The helical face of CsoR, a copper-sensing transcriptional repressor from Alphaproteobacteria, poses a mixed chemical problem: nonpolar side chains lie beside acidic and basic ones, and a nanobody must cover the former while accommodating both kinds of charge. All structures and outcomes here are computed predictions, with no binding measured.

Target sequence: MKRMAHEHKDPTALVTRLRRIEGQVRGIQKMLEEDRDCMDVVTQIQAARAALAKVEAEVLRRHMESCIEGAIVAGDAEAQRKLVTELMTALTKSI

Starting nanobody: EVQLVESGGGLVQAGGSLRLFCAASGFTSSDSIDAWLRQAPGKRREWVAIILSQGSKFQAKSVKDRFTISRDNAKNTVSLQMNSLKPEDTAIYFCAKWQLPDDGLEESWGQGTQVTVSS

Folding the sequences together gives this model.
Amino acid sequence: MKRMAHEHKDPTALVTRLRRIEGQVRGIQKMLEEDRDCMDVVTQIQAARAALAKVEAEVLRRHMESCIEGAIVAGDAEAQRKLVTELMTALTKSI
Amino acid sequence: EVQLVESGGGLVQAGGSLRLFCAASGFTSSDSIDAWLRQAPGKRREWVAIILSQGSKFQAKSVKDRFTISRDNAKNTVSLQMNSLKPEDTAIYFCAKWQLPDDGLEESWGQGTQVTVSS
């Protein structure tokens, strides 16, 4: 299947990041199987959550930039301003 | 990780101009959103200018046509040209960058630089 994204961006970096997170989760599974210290496990869970939050933020950024580009093409200045404000709200609150 | 350092703030008379600079050190990407925000005493931090990853620029309504954001990828700097300054522009100005480093989208902020506009 072709990766045809309307955002015009290659998803390879995000998929690579998700593969690293997948490895982090597998590492947590192994730590639990080995009865590792619970605070070490908690620390690794927190790292995986933080990594996912960053991927989420980038997906949102790419989507919002695509919407803003559409408003530019349409020549809709009010939509552009509204969408930029929404992007900044999302970027400053999702992290 | 990237560190941002603002400079160029200071005291200026109403109607005057200032140019703020934001120097980035560490890993930077051309696929980034860069912004200037400000926080006046007793108010919430508000964005004033943004440059999107593909270069489109926007200013908040309160500063439209007076402030211009620019990005120089060769020097790893982002600047804010502020013209026709008004006392209500008095605030701490922060630069911010959102980029995709090794572990996903990274948000970075400078420490801020004071701009004071006297009447």

Numbering runs sequentially along each chain, without an antibody scheme. Every swap is made in the binder, and each design is built on and compared with the best design so far.

Carrying L52N, the binder is predicted to bind worse than the starting design. Leu52 in CDR2 rests against target Ile68, and the variant cannot be placed reliably. A polar amide probably suits this nonpolar neighbor poorly.

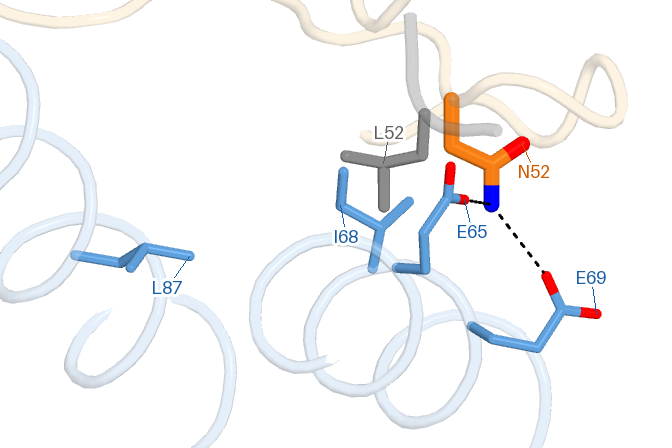
L52N near target Glu65, Ile68 and Glu69, with the old side chain gray, the new one orange and target residues blue. The close-ups each come from a single predicted structure, whose polar contacts are dashed; a bond that most other predictions lack is treated as absent in the text.

The CDR3 combination D103G, L105I and E107A is likely a wash. Gly103 gives up a salt bridge to target Lys54, while Ile105 adds a backbone hydrogen bond to that lysine and contact with target Arg61. Ala107 still meets target Ile95. Gains and losses may cancel.

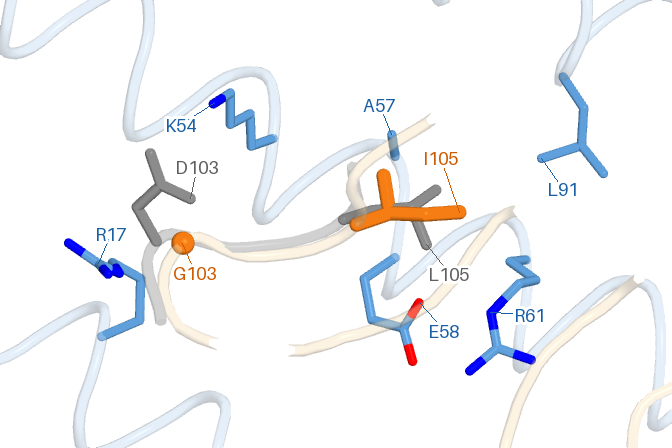
L105I and D103G near target Arg17, Lys54, Ala57 and Glu58.

The predicted effect of D103G with G104E is a reduction in binding. Gly104 only grazes target Arg17 and Lys54, and the variant has no dependable placement. Since the previous design tolerates D103G, the loop may need glycine's flexibility at 104.

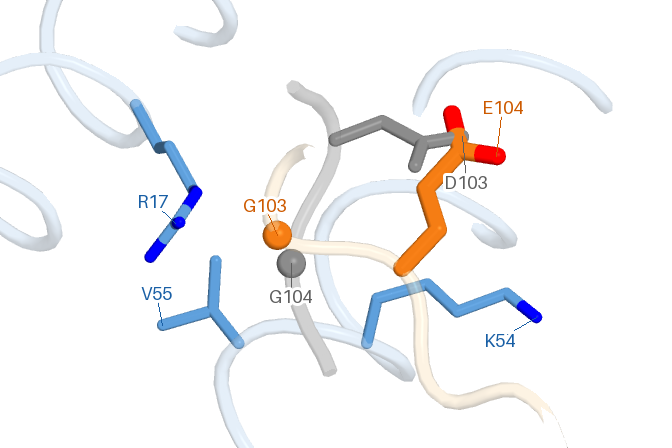
D103G and G104E near target Arg17, Lys54 and Val55.

With S53N and L105R, the modelled interaction is weaker. Ser53 in CDR2 hydrogen-bonds to target Glu65 through both backbone and side chain, and Leu105 lies against target Ala57 and Glu58. Either larger replacement could disturb that fit, but the new geometry is uncertain.

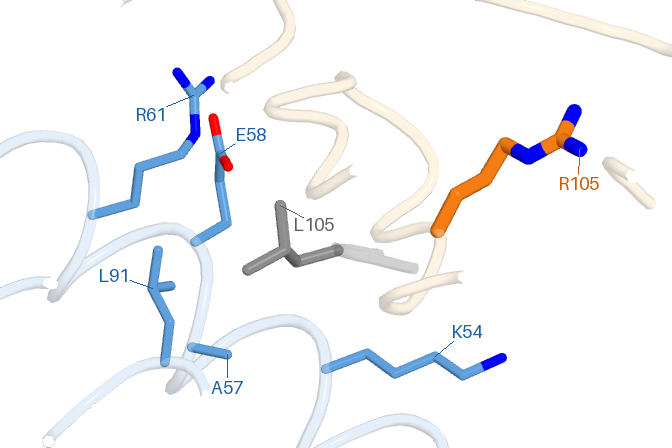
L105R overlaid on the earlier pose, near target Ala57, Glu58 and Arg61.

Carrying F58S, the binder is expected to bind like the best design so far. Phe58 in CDR2 covers target Ile68, Ile72, Gln80 and Val84, whereas serine reaches only Gln80, adding a hydrogen bond. New contacts from framework Leu37 and Trp47 may compensate for the ring.

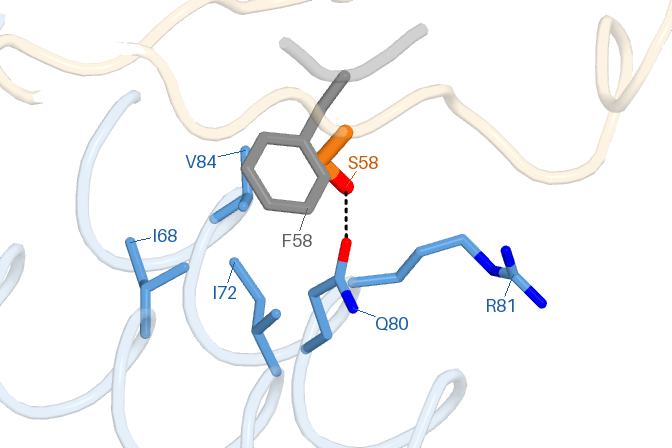
F58S near target Ile68, Ile72, Gln80 and Val84.

A35L with W98I is likely a large setback. Trp98 in CDR3 spans target Met88, Leu91 and Thr92, while Ala35 in CDR1 just brushes the methionine. No reliable complex emerges, perhaps through loss of the broad ring, crowding by leucine, or both.

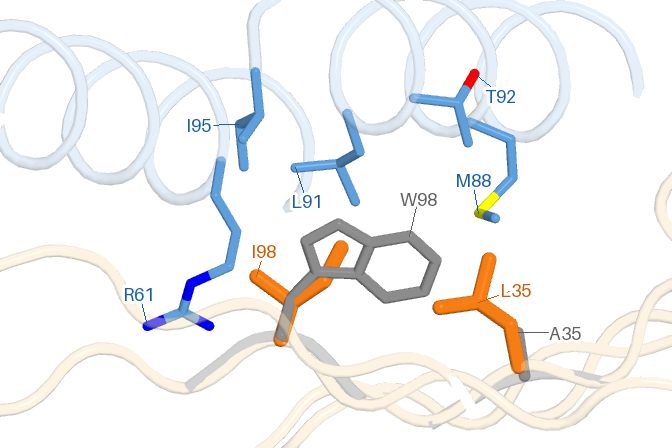
W98I and A35L overlaid on the earlier pose, near target Met88, Leu91 and Thr92.

The computed effect of W98L, L100K and L105P is reduced binding. These swaps remove the same ring, put a charge beside target Glu58 and constrain the CDR3 backbone. The variant's placement is unclear, and their contributions cannot be separated.

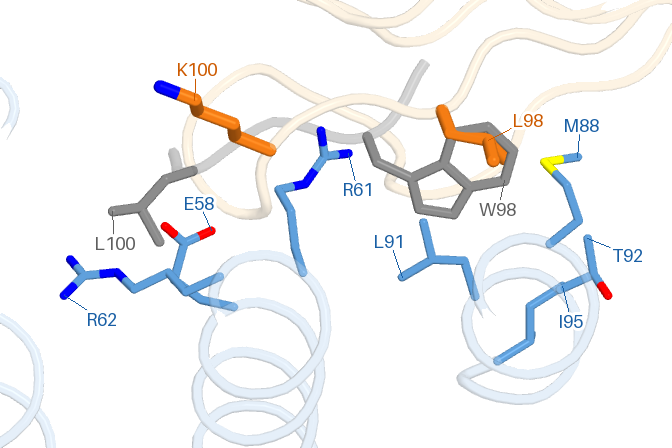
W98L and L100K near target Glu58, Arg61, Met88 and Leu91.

Carrying I50V, the binder forms a stronger predicted interaction. This CDR2 residue touches target Met88 before and after losing a methyl group, and framework Trp109 gains contact with target Ile95. The local contacts do not explain the gain. I50V is carried forward.

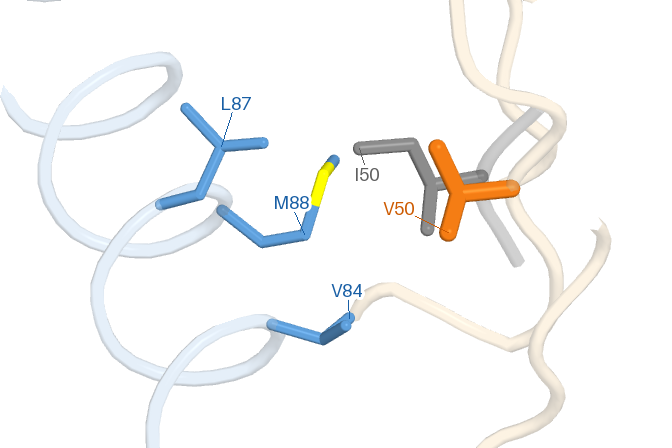
I50V near target Val84, Leu87 and Met88.

With V50I, F58V and D103G, the binder is predicted to bind better than the I50V design. The restored Ile50 meets target Val84 instead of Met88. Val58 leaves target Ile68 and Ile72 and sits against Gln80 and Val84, while position 103 stays peripheral. Framework Leu37 gains target Met88, and Trp47 gains target Arg81 and a hydrogen bond to Thr85. These framework contacts also accompany F58S, suggesting that a smaller residue at 58 lets the framework approach. All three swaps are kept.

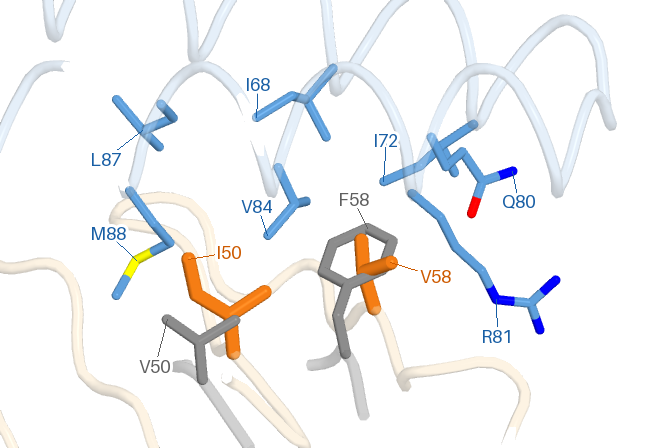
F58V and V50I near target Ile68, Gln80, Val84 and Met88.

S53K with V58Y is likely a large setback. Lysine removes the hydroxyl that bonds to target Glu65, and tyrosine returns bulk beside target Gln80 and Val84. No trustworthy pose results, even though lysine offers the glutamate an opposite charge.

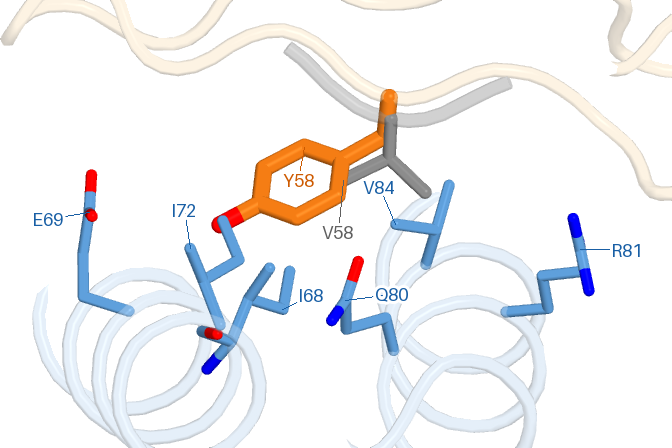
V58Y overlaid on the earlier pose, near target Ile68, Gln80 and Val84.

The predicted effect of L52P is a large reduction in binding. Leu52 now lies along target Glu65, Ile68 and Glu69, and the proline variant cannot be positioned with confidence. As with asparagine, losing leucine's nonpolar reach is a plausible cause, and proline may also distort CDR2.

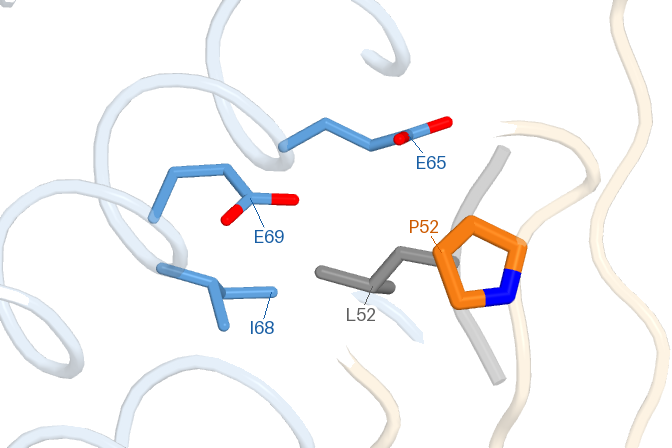
L52P overlaid on the earlier pose, near target Glu65, Ile68 and Glu69.

Carrying S53D and S56K, the binder forms a far weaker modelled interaction. The two CDR2 serines hydrogen-bond to target Glu65 and Glu69, respectively. The new arrangement is unresolved, but aspartate may repel the first glutamate, and lysine may be too long to replace Ser56.

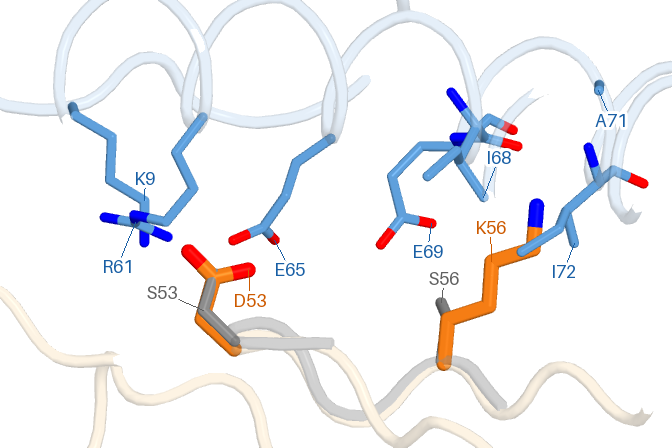
S53D and S56K overlaid on the earlier pose, near target Glu65 and Glu69.

With L52Y, L100I and L105D, the binder is expected to bind far worse. Leu52 adjoins target Ile68, Leu100 target Glu58, and Leu105 target Ala57, Glu58 and Arg61. Without a dependable pose, crowding at 52 and repulsion between Asp105 and target Glu58 remain only possibilities.

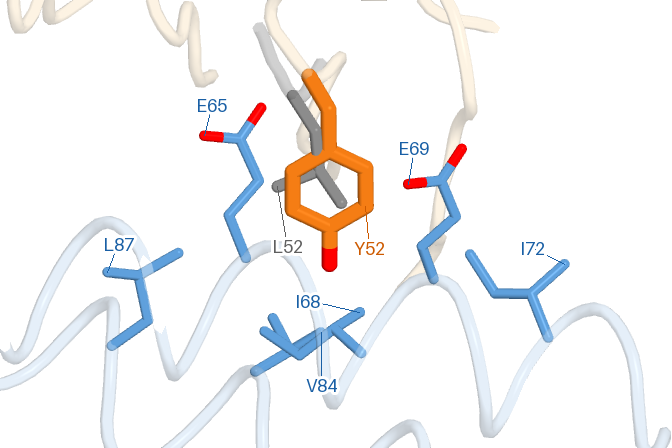
L52Y near target Glu65, Ile68, Glu69 and Ile72.

The combination V58Y, W98Y and L105Y is likely a large setback. Tyr58 adds contact with target Ile68, Tyr98 loses target Thr92, and Tyr105 trades target Glu58 and Arg61 for Leu91. All three rings reach the target, so contact alone does not ensure a favorable fit.

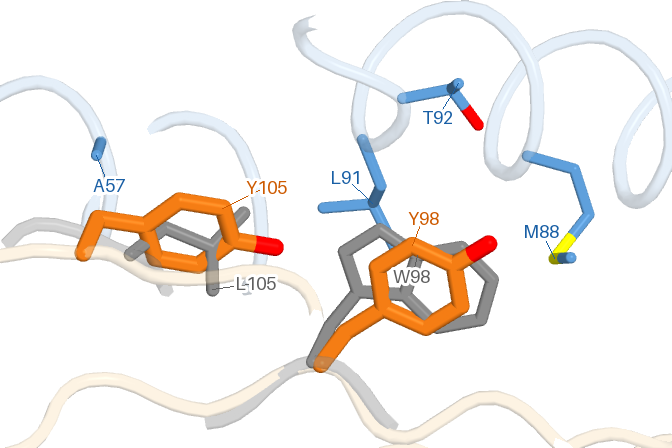
L105Y and W98Y near target Ala57, Met88 and Leu91, with the old binder overlaid on the new pose.

The computed effect of G103D is neutral. Glycine and aspartate both merely skim the surface around target Arg17, and Gly103 stays. This variant differs from the start only by F58V, which points to that swap as the source of the earlier three-swap gain.

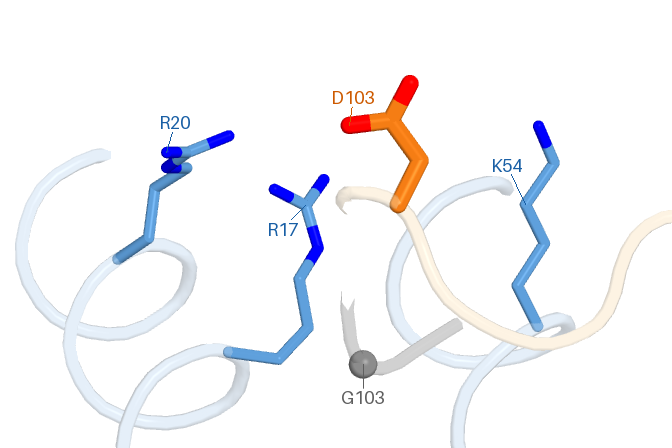
G103D near target Arg17, Arg20 and Lys54, with the old binder overlaid on the new pose.

Carrying I33Q, S53Y and L100R, the binder forms a far weaker predicted interaction. Ile33 in CDR1 leans on target Arg61 and Glu65, Ser53 bonds to that glutamate, and Leu100 meets target Glu58. The variant finds no reliable placement, possibly because the close fit around target Glu65 is disrupted.

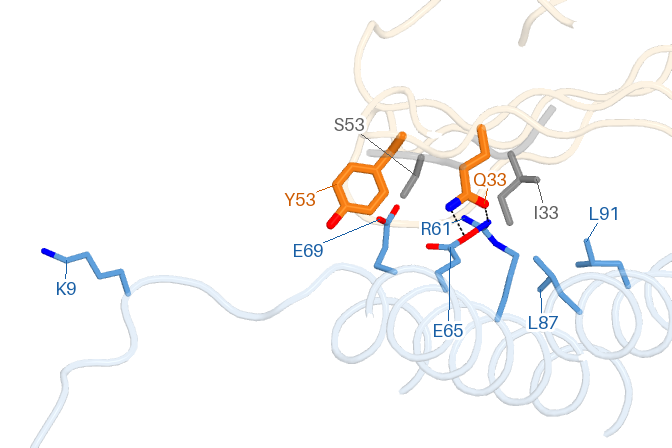
I33Q and S53Y near target Arg61, Glu65 and Glu69.

With G103Y, the binder is predicted to bind like the best design so far. Even this large ring makes only glancing contact with target Arg17, Arg20 and Lys54, consistent with a tolerant position at the rim.

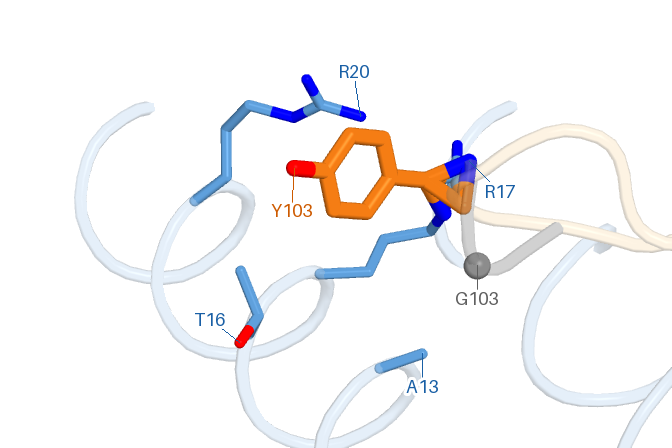
G103Y near target Ala13, Thr16, Arg17 and Arg20.

L100R with E106Y is likely an improvement. Arg100 keeps leucine's contact with target Glu58 and adds a salt bridge to it, despite lying near the positive target Arg61 and Arg62. Also in CDR3, Tyr106 rests on target Lys54, whereas glutamate has no steady partner. Binder Asp102 gains a salt bridge to target Arg17, and Ser53 a hydrogen bond to target Arg61, which loses its pairing with binder Asp31. Either swap could supply the gain, and both are kept.

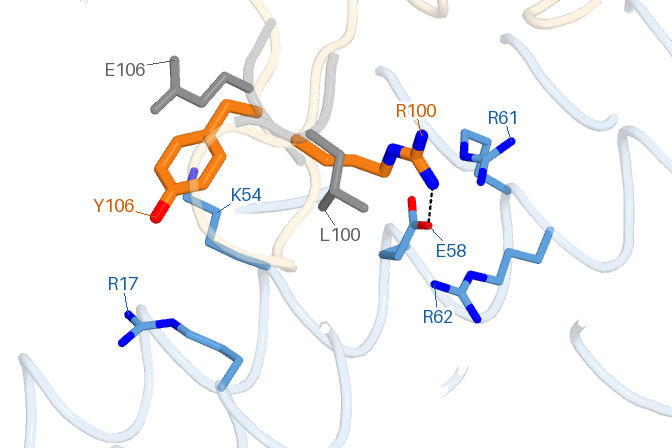
L100R and E106Y near target Lys54, Glu58, Arg61 and Arg62.

The predicted effect of W98F, R100L and D102G is a large reduction in binding. Phe98 reaches the same target residues as tryptophan, but the other swaps remove the salt bridges to target Glu58 and Arg17. Those losses are a plausible cause, although the smaller ring may contribute.

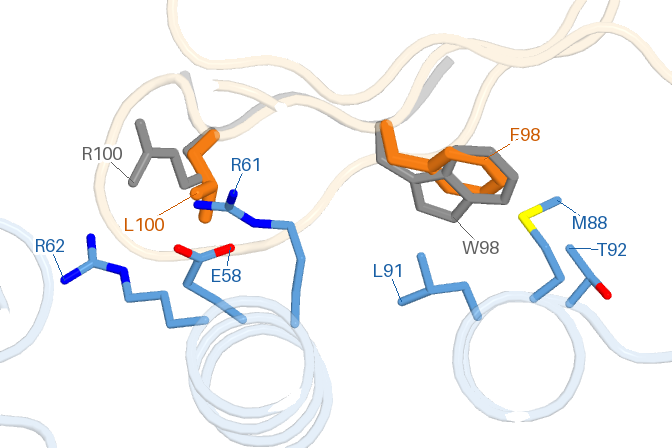
R100L and W98F near target Glu58, Met88, Leu91 and Thr92.

The best design overall differs from the start by F58V, L100R, D103G and E106Y. It is predicted to bind far better than the start, with moderate confidence in the modelled interface.

Final nanobody: EVQLVESGGGLVQAGGSLRLFCAASGFTSSDSIDAWLRQAPGKRREWVAIILSQGSKVQAKSVKDRFTISRDNAKNTVSLQMNSLKPEDTAIYFCAKWQRPDGGLYESWGQGTQVTVSS

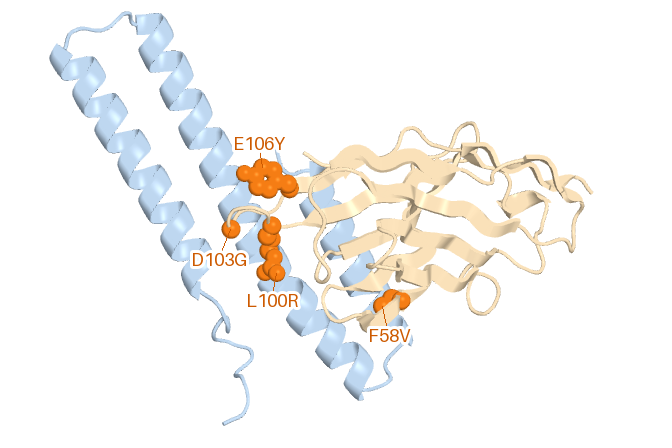
The final complex, with the target pale blue, the binder pale orange and side chains that differ from the start as orange spheres.

The predictions favor a binder that covers the target's nonpolar patches, with Leu52 on target Ile68, Trp98 across target Met88, Leu91 and Thr92, and framework Trp47 over target Val84 and Met88. At 58, compact, nonpolar valine is preferred to phenylalanine or serine. Small hydrogen-bonding side chains at 53 and 56 suit target Glu65 and Glu69. In CDR3, the favored set pairs Arg100 with target Glu58, Asp102 with target Arg17 and Tyr106 with target Lys54, and keeps an aliphatic residue at 105. Position 103 accepts glycine, aspartate or tyrosine.

The predictions argue most directly against asparagine or proline at 52. They also disfavor designs that replace Ser53, shrink Trp98, or put a charge, proline or tyrosine at 105, though those swaps appear only in combinations.